# Shaping a minibinder for phosphoenolpyruvate guanylyltransferase

The target is phosphoenolpyruvate guanylyltransferase, an enzyme from Actinomycetota.

Target sequence: MRTTAIIPVKRLGSAHTRLDAALEPAERFRLAEAMFLDTLHKLRRAKTIDDLIVVTSDQAVARHAGWMGHRVLRQERDGGHTQAAEAGALAAKGVGADRVAMLPIDCPLLDPEELDRHLGRTPRTLIVPDSAGTGTNALILNPPDAFAPAFGQDSCARHISRARSAGVSFSLERIDSLARDLDTPDDLAALRDALLLDPSPAQRTAKVLWELGAPTEPVVA

Starting minibinder, 67 residues: SSRILTAIFGGEPLTVDQIVEEGADMAEFDGFSVDELIEMAAKNFPDATPEDLQEIREALEAEIAAR

Predicted structure:
């Protein structure tokens, strides 16, 4: 079974705008960039992920992904997470993927071994909800075009409905390291505390957060 | 060095110093060797001369050793 990860990445300058009360625009950019690069690192370590397609209109994102040897699907403008995920899935099918994993960059504590346990257990389509159980933080499709994704508010129910309408065998699976996305200042504070104690899940992100929190002494990795 | 190199993927040209900084990060956080980074640089920055690549190699070795 060949599984391709699809990583939609919007312009880094537009990332995490709900954090603007806690972070300046340049700081948000640095954080989003670090989280993206840490996500690529972790997915390279996932044994169930055979390759990656990064879908982006951001030139820095495309450069980083290309520099590391990953496939890049360049888009002229940001068309939203769903549009980028669909474009990536089509490209993955074109290069022989049997399954796609549509994965976020805003879950910085993603554990590749946990991901492997879920993806290695079954070849089926997986719907991975957010912590509230109403949104979708990851969507694994077998085949890559099993149904059209529809991310956003209340998307978990939409994905279940679409899987049923398409006659697709699926499971709804919580993956704890994909449950919490970075959205609010409280999320940022919790992430900073976790990475100060143990930076290993997201070393670049930890370094950025340490630098933003000067004069606090750095946590040695 | 202020010499600017253009990636095959397009986008903003990078100085040798930026290429070295990004490459050293890849060595530190992703485990790429200097040999791998130079091979990737030659592929990704086709306007890099052999002299540019040697400068990048020496700078990478120095930066990685300093971290």
């Amino acid at each position: 079974m060949r599984t391709t990860a699809i990583i939609p990445v919007k312009r880094l300058g537009s990332a995490h705008t709900r954090l603007d009360a806690a972070l300046e625009p340049a700081e948000r950019f640095r954080l989003a960039e670090a989280m993206f690069l840490d996500t690529l690192h972790k997915l390279r370590r996932a044994k169930t992920i055979d390759d990656l397609i990064v879908v982006t209109s951001d030139q820095a994102v495309a450069r980083h992904a290309g520099w590391m040897g990953h496939r890049v699907l360049r888009q002229e403008r940001d068309g939203g997470h769903t549009q980028a995920a669909e474009a990536g899935a089509l490209a993955a099918k074109g290069v022989g993927a049997d399954r796609v994993a549509m994965l976020p960059i805003d879950c910085p504590l993603l554990d590749p071994e946990e991901l492997d346990r879920h993806l290695g257990r079954t070849p089926r389509t997986l719907i991975v909800p957010d912590s509230a159980g109403t949104g979708t933080n990851a969507l694994i499709l077998n085949p890559p075009d099993a149904f059209a994704p529809a991310f956003g508010q209340d998307s978990c129910a939409r994905h279940i409905s679409r899987a049923r309408s398409a006659g697709v065998s699926f499971s709804l699976e919580r993956i704890d390291s994909l449950a919490r996305d970075l959205d609010t200042p409280d999320d940022l504070a919790a992430l900073r505390d976790a990475l100060l104690l143990d930076p290993s899940p997201a070393q670049r992100t930890a370094k950025v957060l340490w630098e933003l929190g000067a004069p606090t002494e750095p946590v040695v990795a | 060095s202020s010499r600017i190199l253009t990636a095959i993927f397009g986008g903003e040209p990078l100085t040798v110093d930026q290429i070295v900084e990004e490459g050293a990060d890849m060595a530190e956080f992703d485990g790429f060797s200097v040999d791998e980074l130079i091979e990737m640089a030659a592929k990704n920055f086709p306007d890099a001369t052999p002299e540019d690549l040697q400068e990048i190699r020496e700078a990478l070795e120095a930066e990685i050793a300093a971290r």

The target's site includes a helix bearing Arg63, His64, Gly66 and Trp67, followed by a loop (Gly69, His70) and a strand (Arg71 to Arg74). Other helices contribute His41, Arg44, Arg204 and Lys207.

Every structure and binding effect here is computed, and none is measured. Each trial swaps binder residues in the parent sequence, the best design up to that point.

## Trial 1: A41I

Problem: Does A41I improve predicted binding to the target?

Solution: No, it is roughly neutral, and the parent sequence stays. In the binder's second helix, isoleucine rests against target Trp67 just as alanine does. The extra bulk finds no new partner, and binder Asn44 loses its hydrogen bond to the Trp67 backbone.

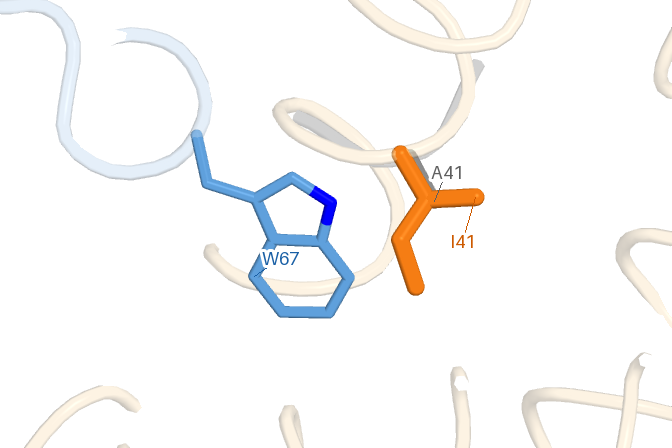
A41I beside target Trp67, with the old side chain gray, the new one orange and target residues blue. These views use one predicted model apiece and draw its polar contacts as dashes; the text follows the consensus of the predictions, so the two can differ.

## Trial 2: F9P

Problem: Does F9P hurt or help predicted binding?

Solution: It helps greatly and joins the parent sequence. In a binder loop, Phe9 touches target Gly66 and makes a backbone hydrogen bond to Arg74. The pose shifts, and Pro9 lies against His70 and Arg71 instead. Binder Glu12 gains a salt bridge to Arg74, and binder Leu14 reaches Trp67. Proline's rigid ring may set the loop in a shape that fits better.

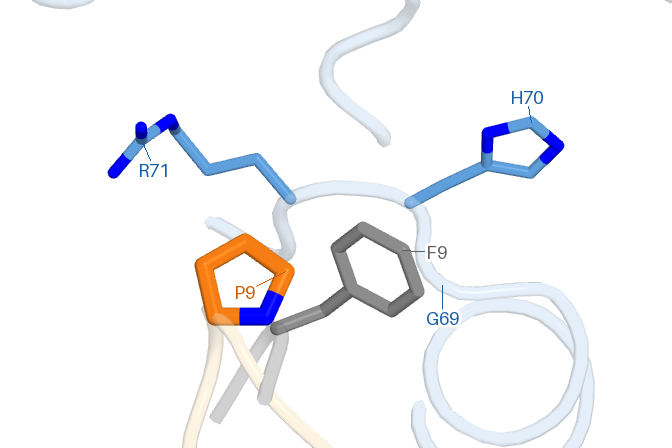
F9P with target Gly69, His70 and Arg71, the old binder overlaid on the new pose.

## Trial 3: E22I+D25N

Problem: Is the E22I+D25N variant predicted to bind more tightly than the parent sequence?

Solution: Yes, and both swaps carry forward. In the binder's first helix, Ile22 gives up glutamate's salt bridge to target Arg63 and hydrogen bond to His64, but packs against both and Trp67. Asn25 replaces a salt bridge to target Arg204 with a hydrogen bond. Nonpolar packing may suit the aromatic patch, though this trial cannot separate the swaps.

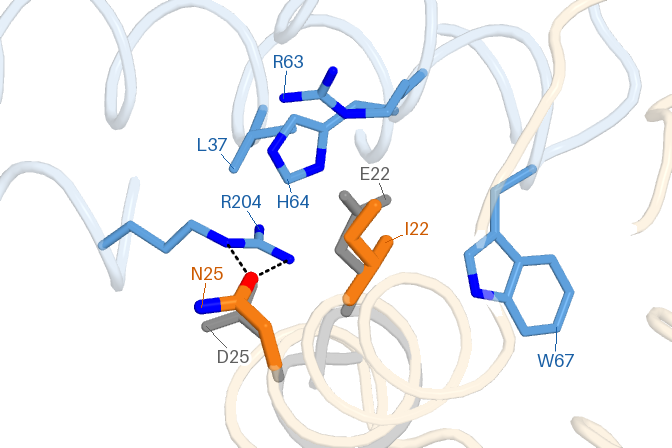
E22I+D25N with target Arg63, His64, Trp67 and Arg204.

## Trial 4: A7N+P13A

Problem: With A7N+P13A, would we expect a poorer binder?

Solution: No, one about as good, so the parent sequence stands. On the binder's strands, Asn7 keeps alanine's contact with target Gly66 and adds a hydrogen bond to its backbone, while Ala13 loses proline's faint contact with Arg63. Binder Pro9 leaves target Gly69, His70 and Arg71, so gains and losses may cancel.

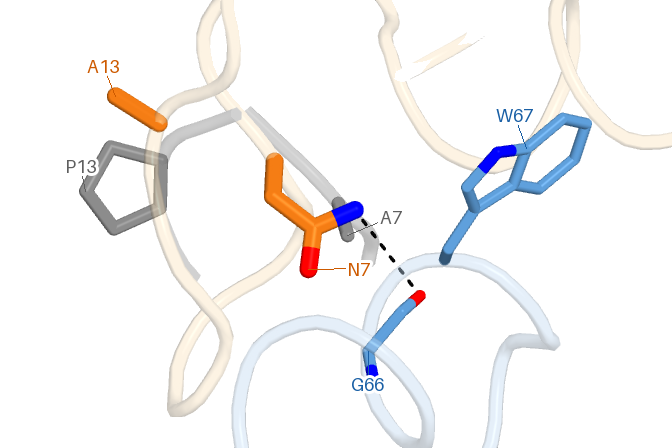
A7N+P13A with target Gly66 and Trp67.

## Trial 5: E12K+F32L

Problem: Does E12K+F32L improve computed binding?

Solution: No, it makes binding worse, and the pair is dropped. On the binder's second strand, Lys12 hydrogen-bonds to target Gln59 but forfeits glutamate's salt bridge to Arg74, placing positive charge near that arginine and Arg63. In a binder loop, Leu32 only grazes target Arg44, where phenylalanine packs. Repulsion and lost packing could both contribute.

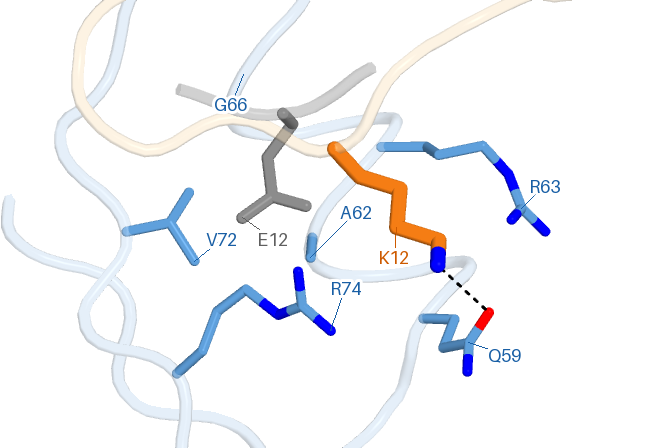
E12K with target Gln59, Arg63 and Arg74.

## Trial 6: I8K

Problem: Is I8K predicted to hurt binding or to help it?

Solution: It hurts badly and is discarded. Binder loop residue Ile8 only brushes target Gly69, whereas lysine packs there and hydrogen-bonds to the backbone. Its neighbours Ala7 and Pro9 lose contacts with target Gly66, Gly69 and His70. Positive charge may be unwelcome on this arginine-rich surface, but the contacts do not settle the cause.

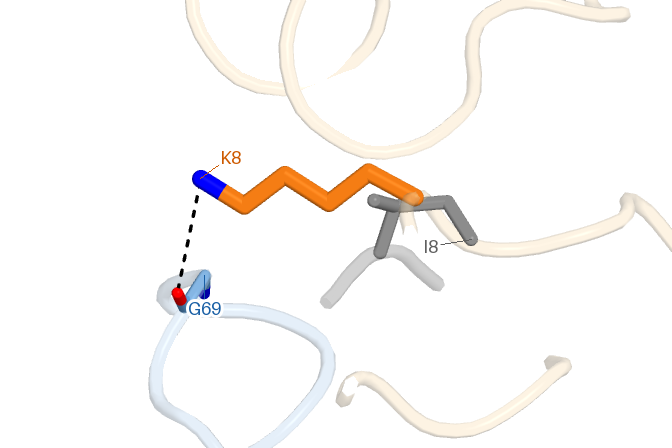
I8K beside target Gly69.

## Trial 7: F29M+F45Y

Problem: Does F29M+F45Y give tighter modelled binding than the parent sequence?

Solution: No, binding is far weaker, and neither swap is kept. Phe29, in the binder's first helix, lies against target Gln203, Arg204 and Lys207; methionine just reaches Lys207. In a binder loop, Tyr45 retains phenylalanine's contact with target Trp67 and adds a hydrogen bond to the Gly66 backbone. Losing the ring at 29 is a plausible cause, though it is not isolated here.

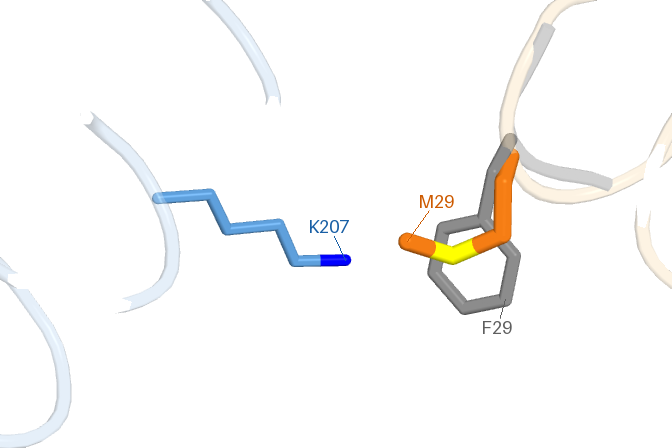
F29M beside target Lys207, the old binder overlaid on the new pose.

## Trial 8: N25Q+D30T

Problem: Suppose N25Q+D30T were present. Would predicted binding be poorer?

Solution: Yes, much poorer, so the parent sequence remains. In the binder's first helix, Gln25 loses asparagine's hydrogen bond to target Arg204. Thr30 still touches target His41 but lacks aspartate's hydrogen bond to it and salt bridge to Arg204. Stripping two polar partners from one arginine probably explains the cost.

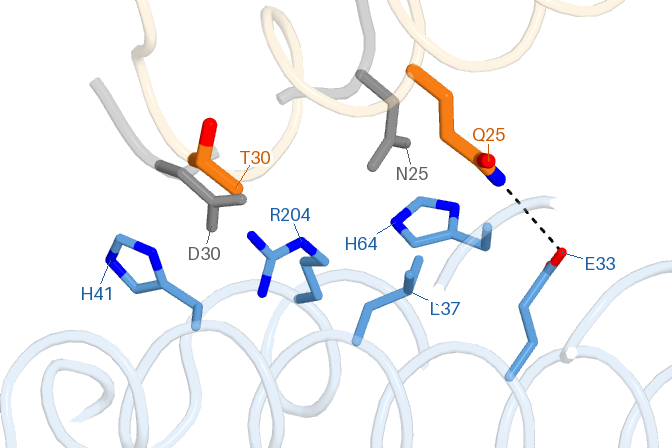
N25Q+D30T with target His41, His64 and Arg204.

## Trial 9: L37H+N44F

Problem: Does L37H+N44F improve predicted binding?

Solution: No, it is far worse and is set aside. In the parent sequence's second helix, Leu37 skims target Trp67, while Asn44 hydrogen-bonds to the Trp67 backbone and touches Gly69. Phenylalanine's side chain cannot make that bond, but the variant has no reliable pose, so its contacts cannot be read.

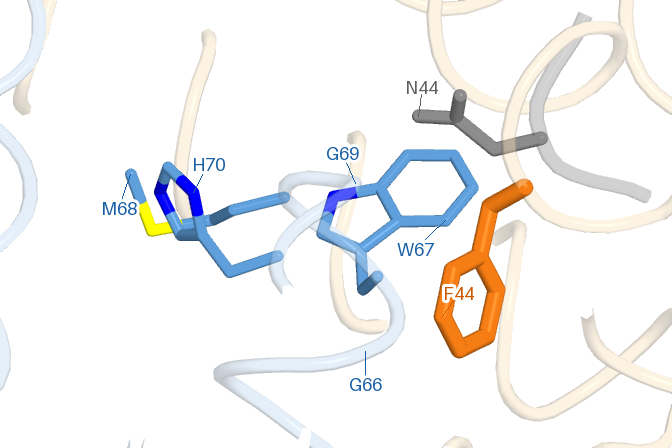
N44F with target Gly66 through His70.

## Trial 10: G23M

Problem: Should we expect G23M to hurt or help binding?

Solution: It is predicted to hurt severely, so glycine stays. Gly23, in the binder's first helix, hardly meets target Trp67. Methionine packs against that ring, yet binder Ala7 and Pro9 lose contacts with target Gly66, Gly69 and His70. A long side chain may crowd a spot that is already snug.

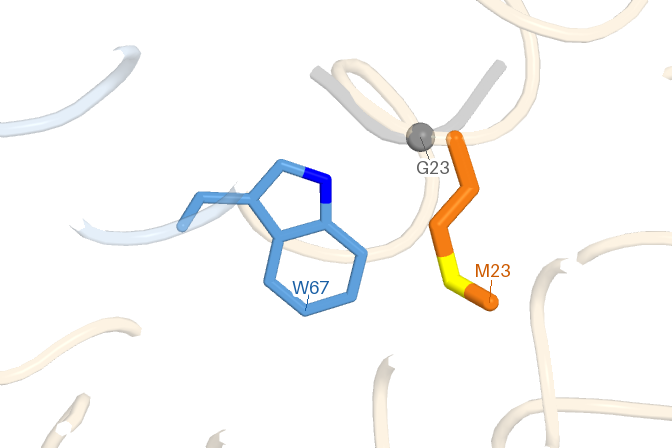
G23M beside target Trp67.

## Trial 11: I8T+N25D

Problem: Is the I8T+N25D variant computed to bind more tightly than the parent sequence?

Solution: No, binding is essentially unchanged, and the pair is not adopted. Binder Thr8, like isoleucine, makes only glancing contact around target Gly69. Binder Asp25 turns the hydrogen bond with target Arg204 back into a salt bridge. Either short polar residue seems to serve at 25, hinting that Ile22 drives the gain in trial 3.

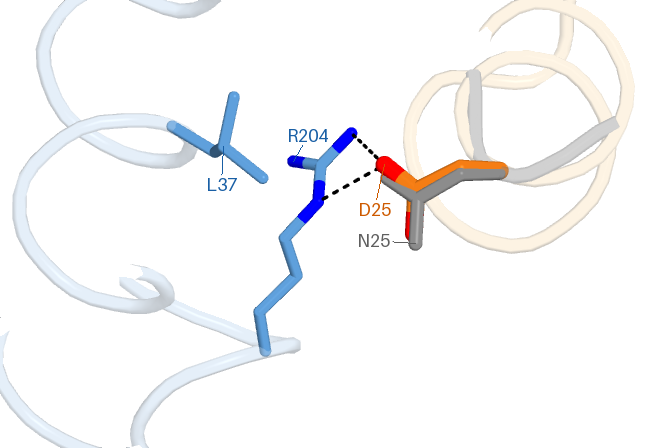
N25D with target Leu37 and Arg204.

## Trial 12: F29L

Problem: Would F29L make this a poorer binder in the model?

Solution: Yes, a far poorer one, and phenylalanine stays. Binder Leu29 loses target Gln203 and scarcely reaches Arg204 and Lys207. This lone swap echoes the methionine variant, suggesting that a broad aromatic face is needed against these long side chains, perhaps with cation–π attraction.

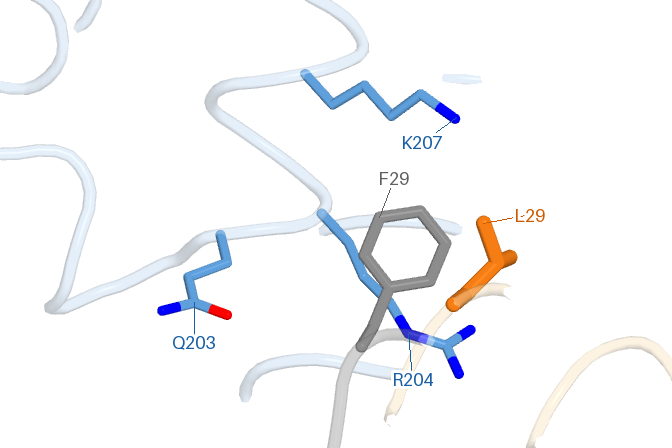
F29L with target Gln203, Arg204 and Lys207.

## Trial 13: Q18M+L37Y

Problem: Does Q18M+L37Y improve modelled binding?

Solution: No, it makes binding much worse and is dropped. In the binder's first helix, Met18 loosens glutamine's contact with target Arg63. Binder Tyr37 packs and hydrogen-bonds with target Trp67, which leucine only skims, but binder Ile19 loses its backbone hydrogen bond to that tryptophan. The larger ring may disturb the surrounding fit, though either swap could be responsible.

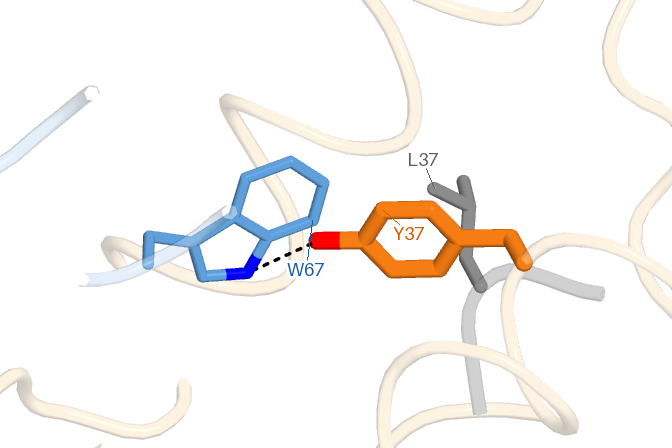
L37Y beside target Trp67.

## Trial 14: L14R+I22L

Problem: Does L14R+I22L hurt or help computed binding?

Solution: It hurts heavily, and the parent sequence holds. Binder Leu14, on the second strand, and Ile22 both cover target Arg63 and Trp67, with Ile22 also on His64. The variant yields no trustworthy pose. An arginine beside Arg63 could be repelled, but leucine's different branching at 22 may matter too.

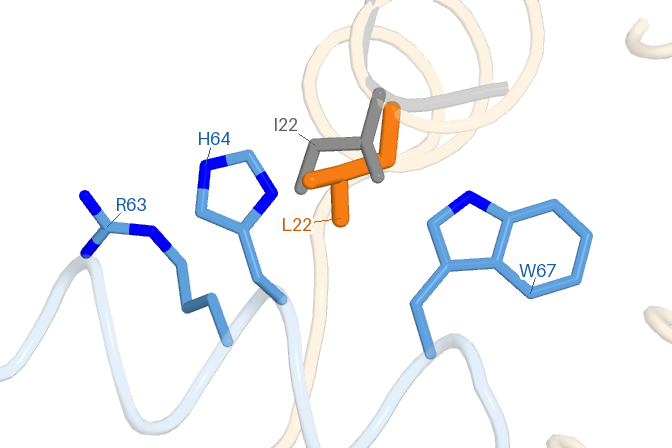
I22L with target Arg63, His64 and Trp67, the variant overlaid on the earlier design's pose.

## Trial 15: E12K+F45Y

Problem: Is E12K+F45Y expected to bind more tightly than the parent sequence?

Solution: No, predicted binding is far weaker, and both swaps are discarded. They replace binder Glu12, which pairs with target Arg74, and binder Phe45, which rests on Trp67. No dependable pose emerges. Charge reversal is again a suspect, but each swap has appeared in another weaker pair and neither is tested alone.

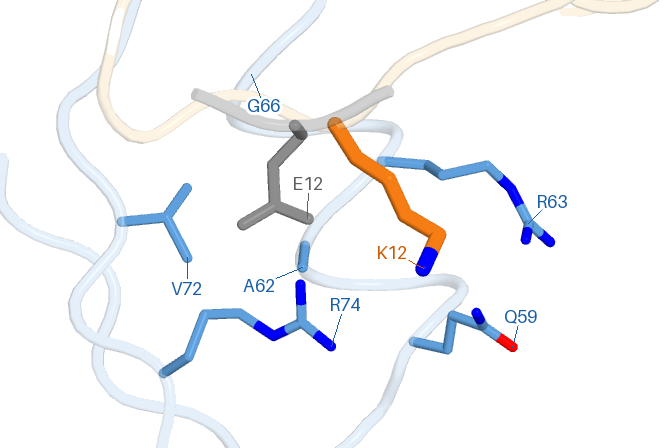
E12K with target Arg63, Val72 and Arg74.

## Trial 16: G10S+A41V

Problem: Suppose we introduce G10S+A41V. Would predicted binding suffer?

Solution: No, it improves, and both swaps enter the parent sequence. Binder loop residue Gly10 passes lightly over target His70, Arg71 and Val72, whereas serine settles against Val72. Binder Val41 keeps alanine's contact with target Trp67, and binder Glu12 gains Gly66. A closer fit at either site may help, but the credit cannot be divided.

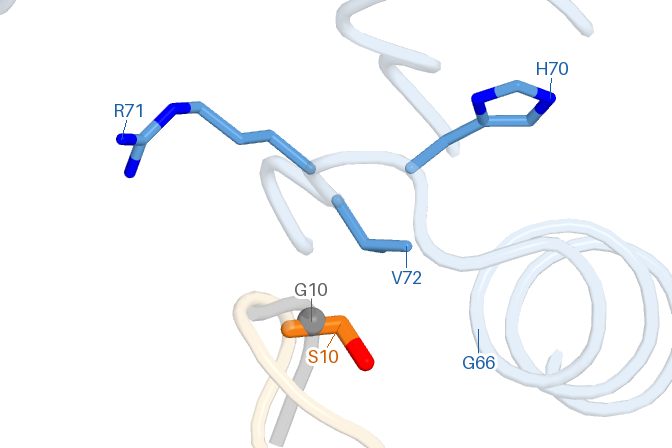
G10S with target His70, Arg71 and Val72.

## Trial 17: I22Q+F45L

Problem: Does I22Q+F45L improve predicted binding?

Solution: No, it is much worse and is left behind. Binder Gln22 keeps isoleucine's contacts with target His64 and Trp67 and adds a hydrogen bond to Arg63. Binder Leu45, like phenylalanine, touches Trp67. However, the pose shifts, and binder Ala7 and Pro9 lose target Gly66, Gly69 and His70. Less nonpolar cover around the tryptophan may be the reason.

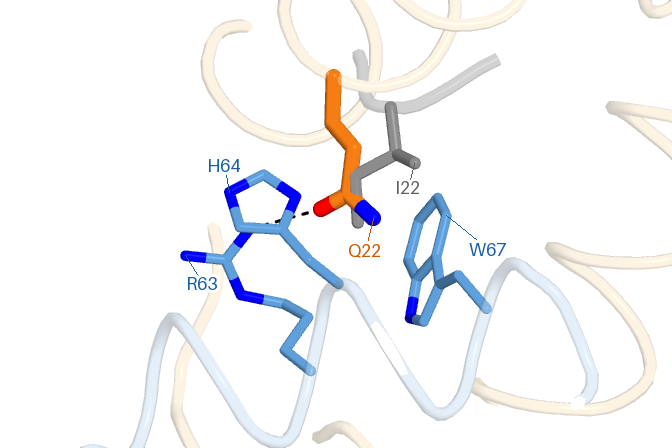
I22Q with target Arg63, His64 and Trp67.

## Trial 18: M26F

Problem: Is M26F predicted to hurt or help binding?

Solution: Neither, so methionine stays. In the binder's first helix, Phe26 keeps methionine's contact with target Trp67 and also reaches Met68. The position seems to accept either large nonpolar side chain, with no clear reward for the added contact.

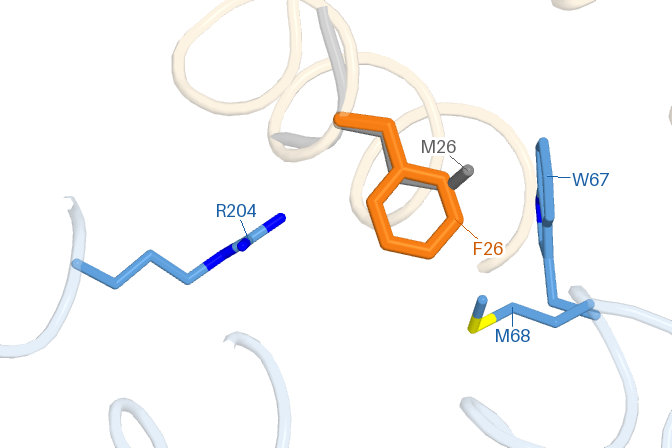
M26F with target Trp67, Met68 and Arg204.

## What the predictions favor

The best design carries F9P+G10S+E22I+D25N+A41V. It is predicted to bind far better than the start, with a confidently modelled interface.

Final sequence: SSRILTAIPSGEPLTVDQIVEIGANMAEFDGFSVDELIEMVAKNFPDATPEDLQEIREALEAEIAAR

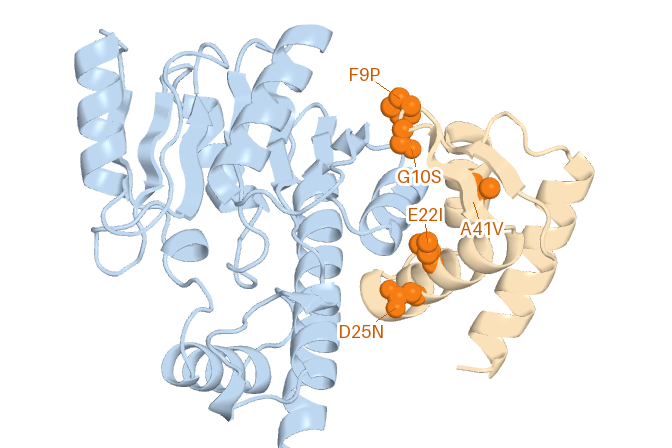
The whole final complex, with the target pale blue, the binder pale orange and side chains that differ from the start as orange spheres.

The predictions favor a nonpolar cradle for target Trp67, built from binder Leu14, Ile19, Ile22, Met26, Leu37, Met40, Val41 and Phe45, with Asn44 hydrogen-bonding to the tryptophan's backbone. Position 26 also accepts phenylalanine, while 23 is best left as glycine. Along target Gly69 to Val72, they favor a compact binder loop with proline at 9, the largest single gain, and serine at 10, adopted together with Val41.

For the target's positive residues, they favor an aromatic ring at binder position 29 and, on evidence from paired swaps, glutamate at 12 for Arg74, plus aspartate at 30 and asparagine or aspartate at 25 for Arg204. They disfavor positive charge at binder positions 8, 12 and 14, though only 8 is tested alone. They also warn against trading Phe29 for an aliphatic side chain, or adding a contact at the expense of the surrounding fit.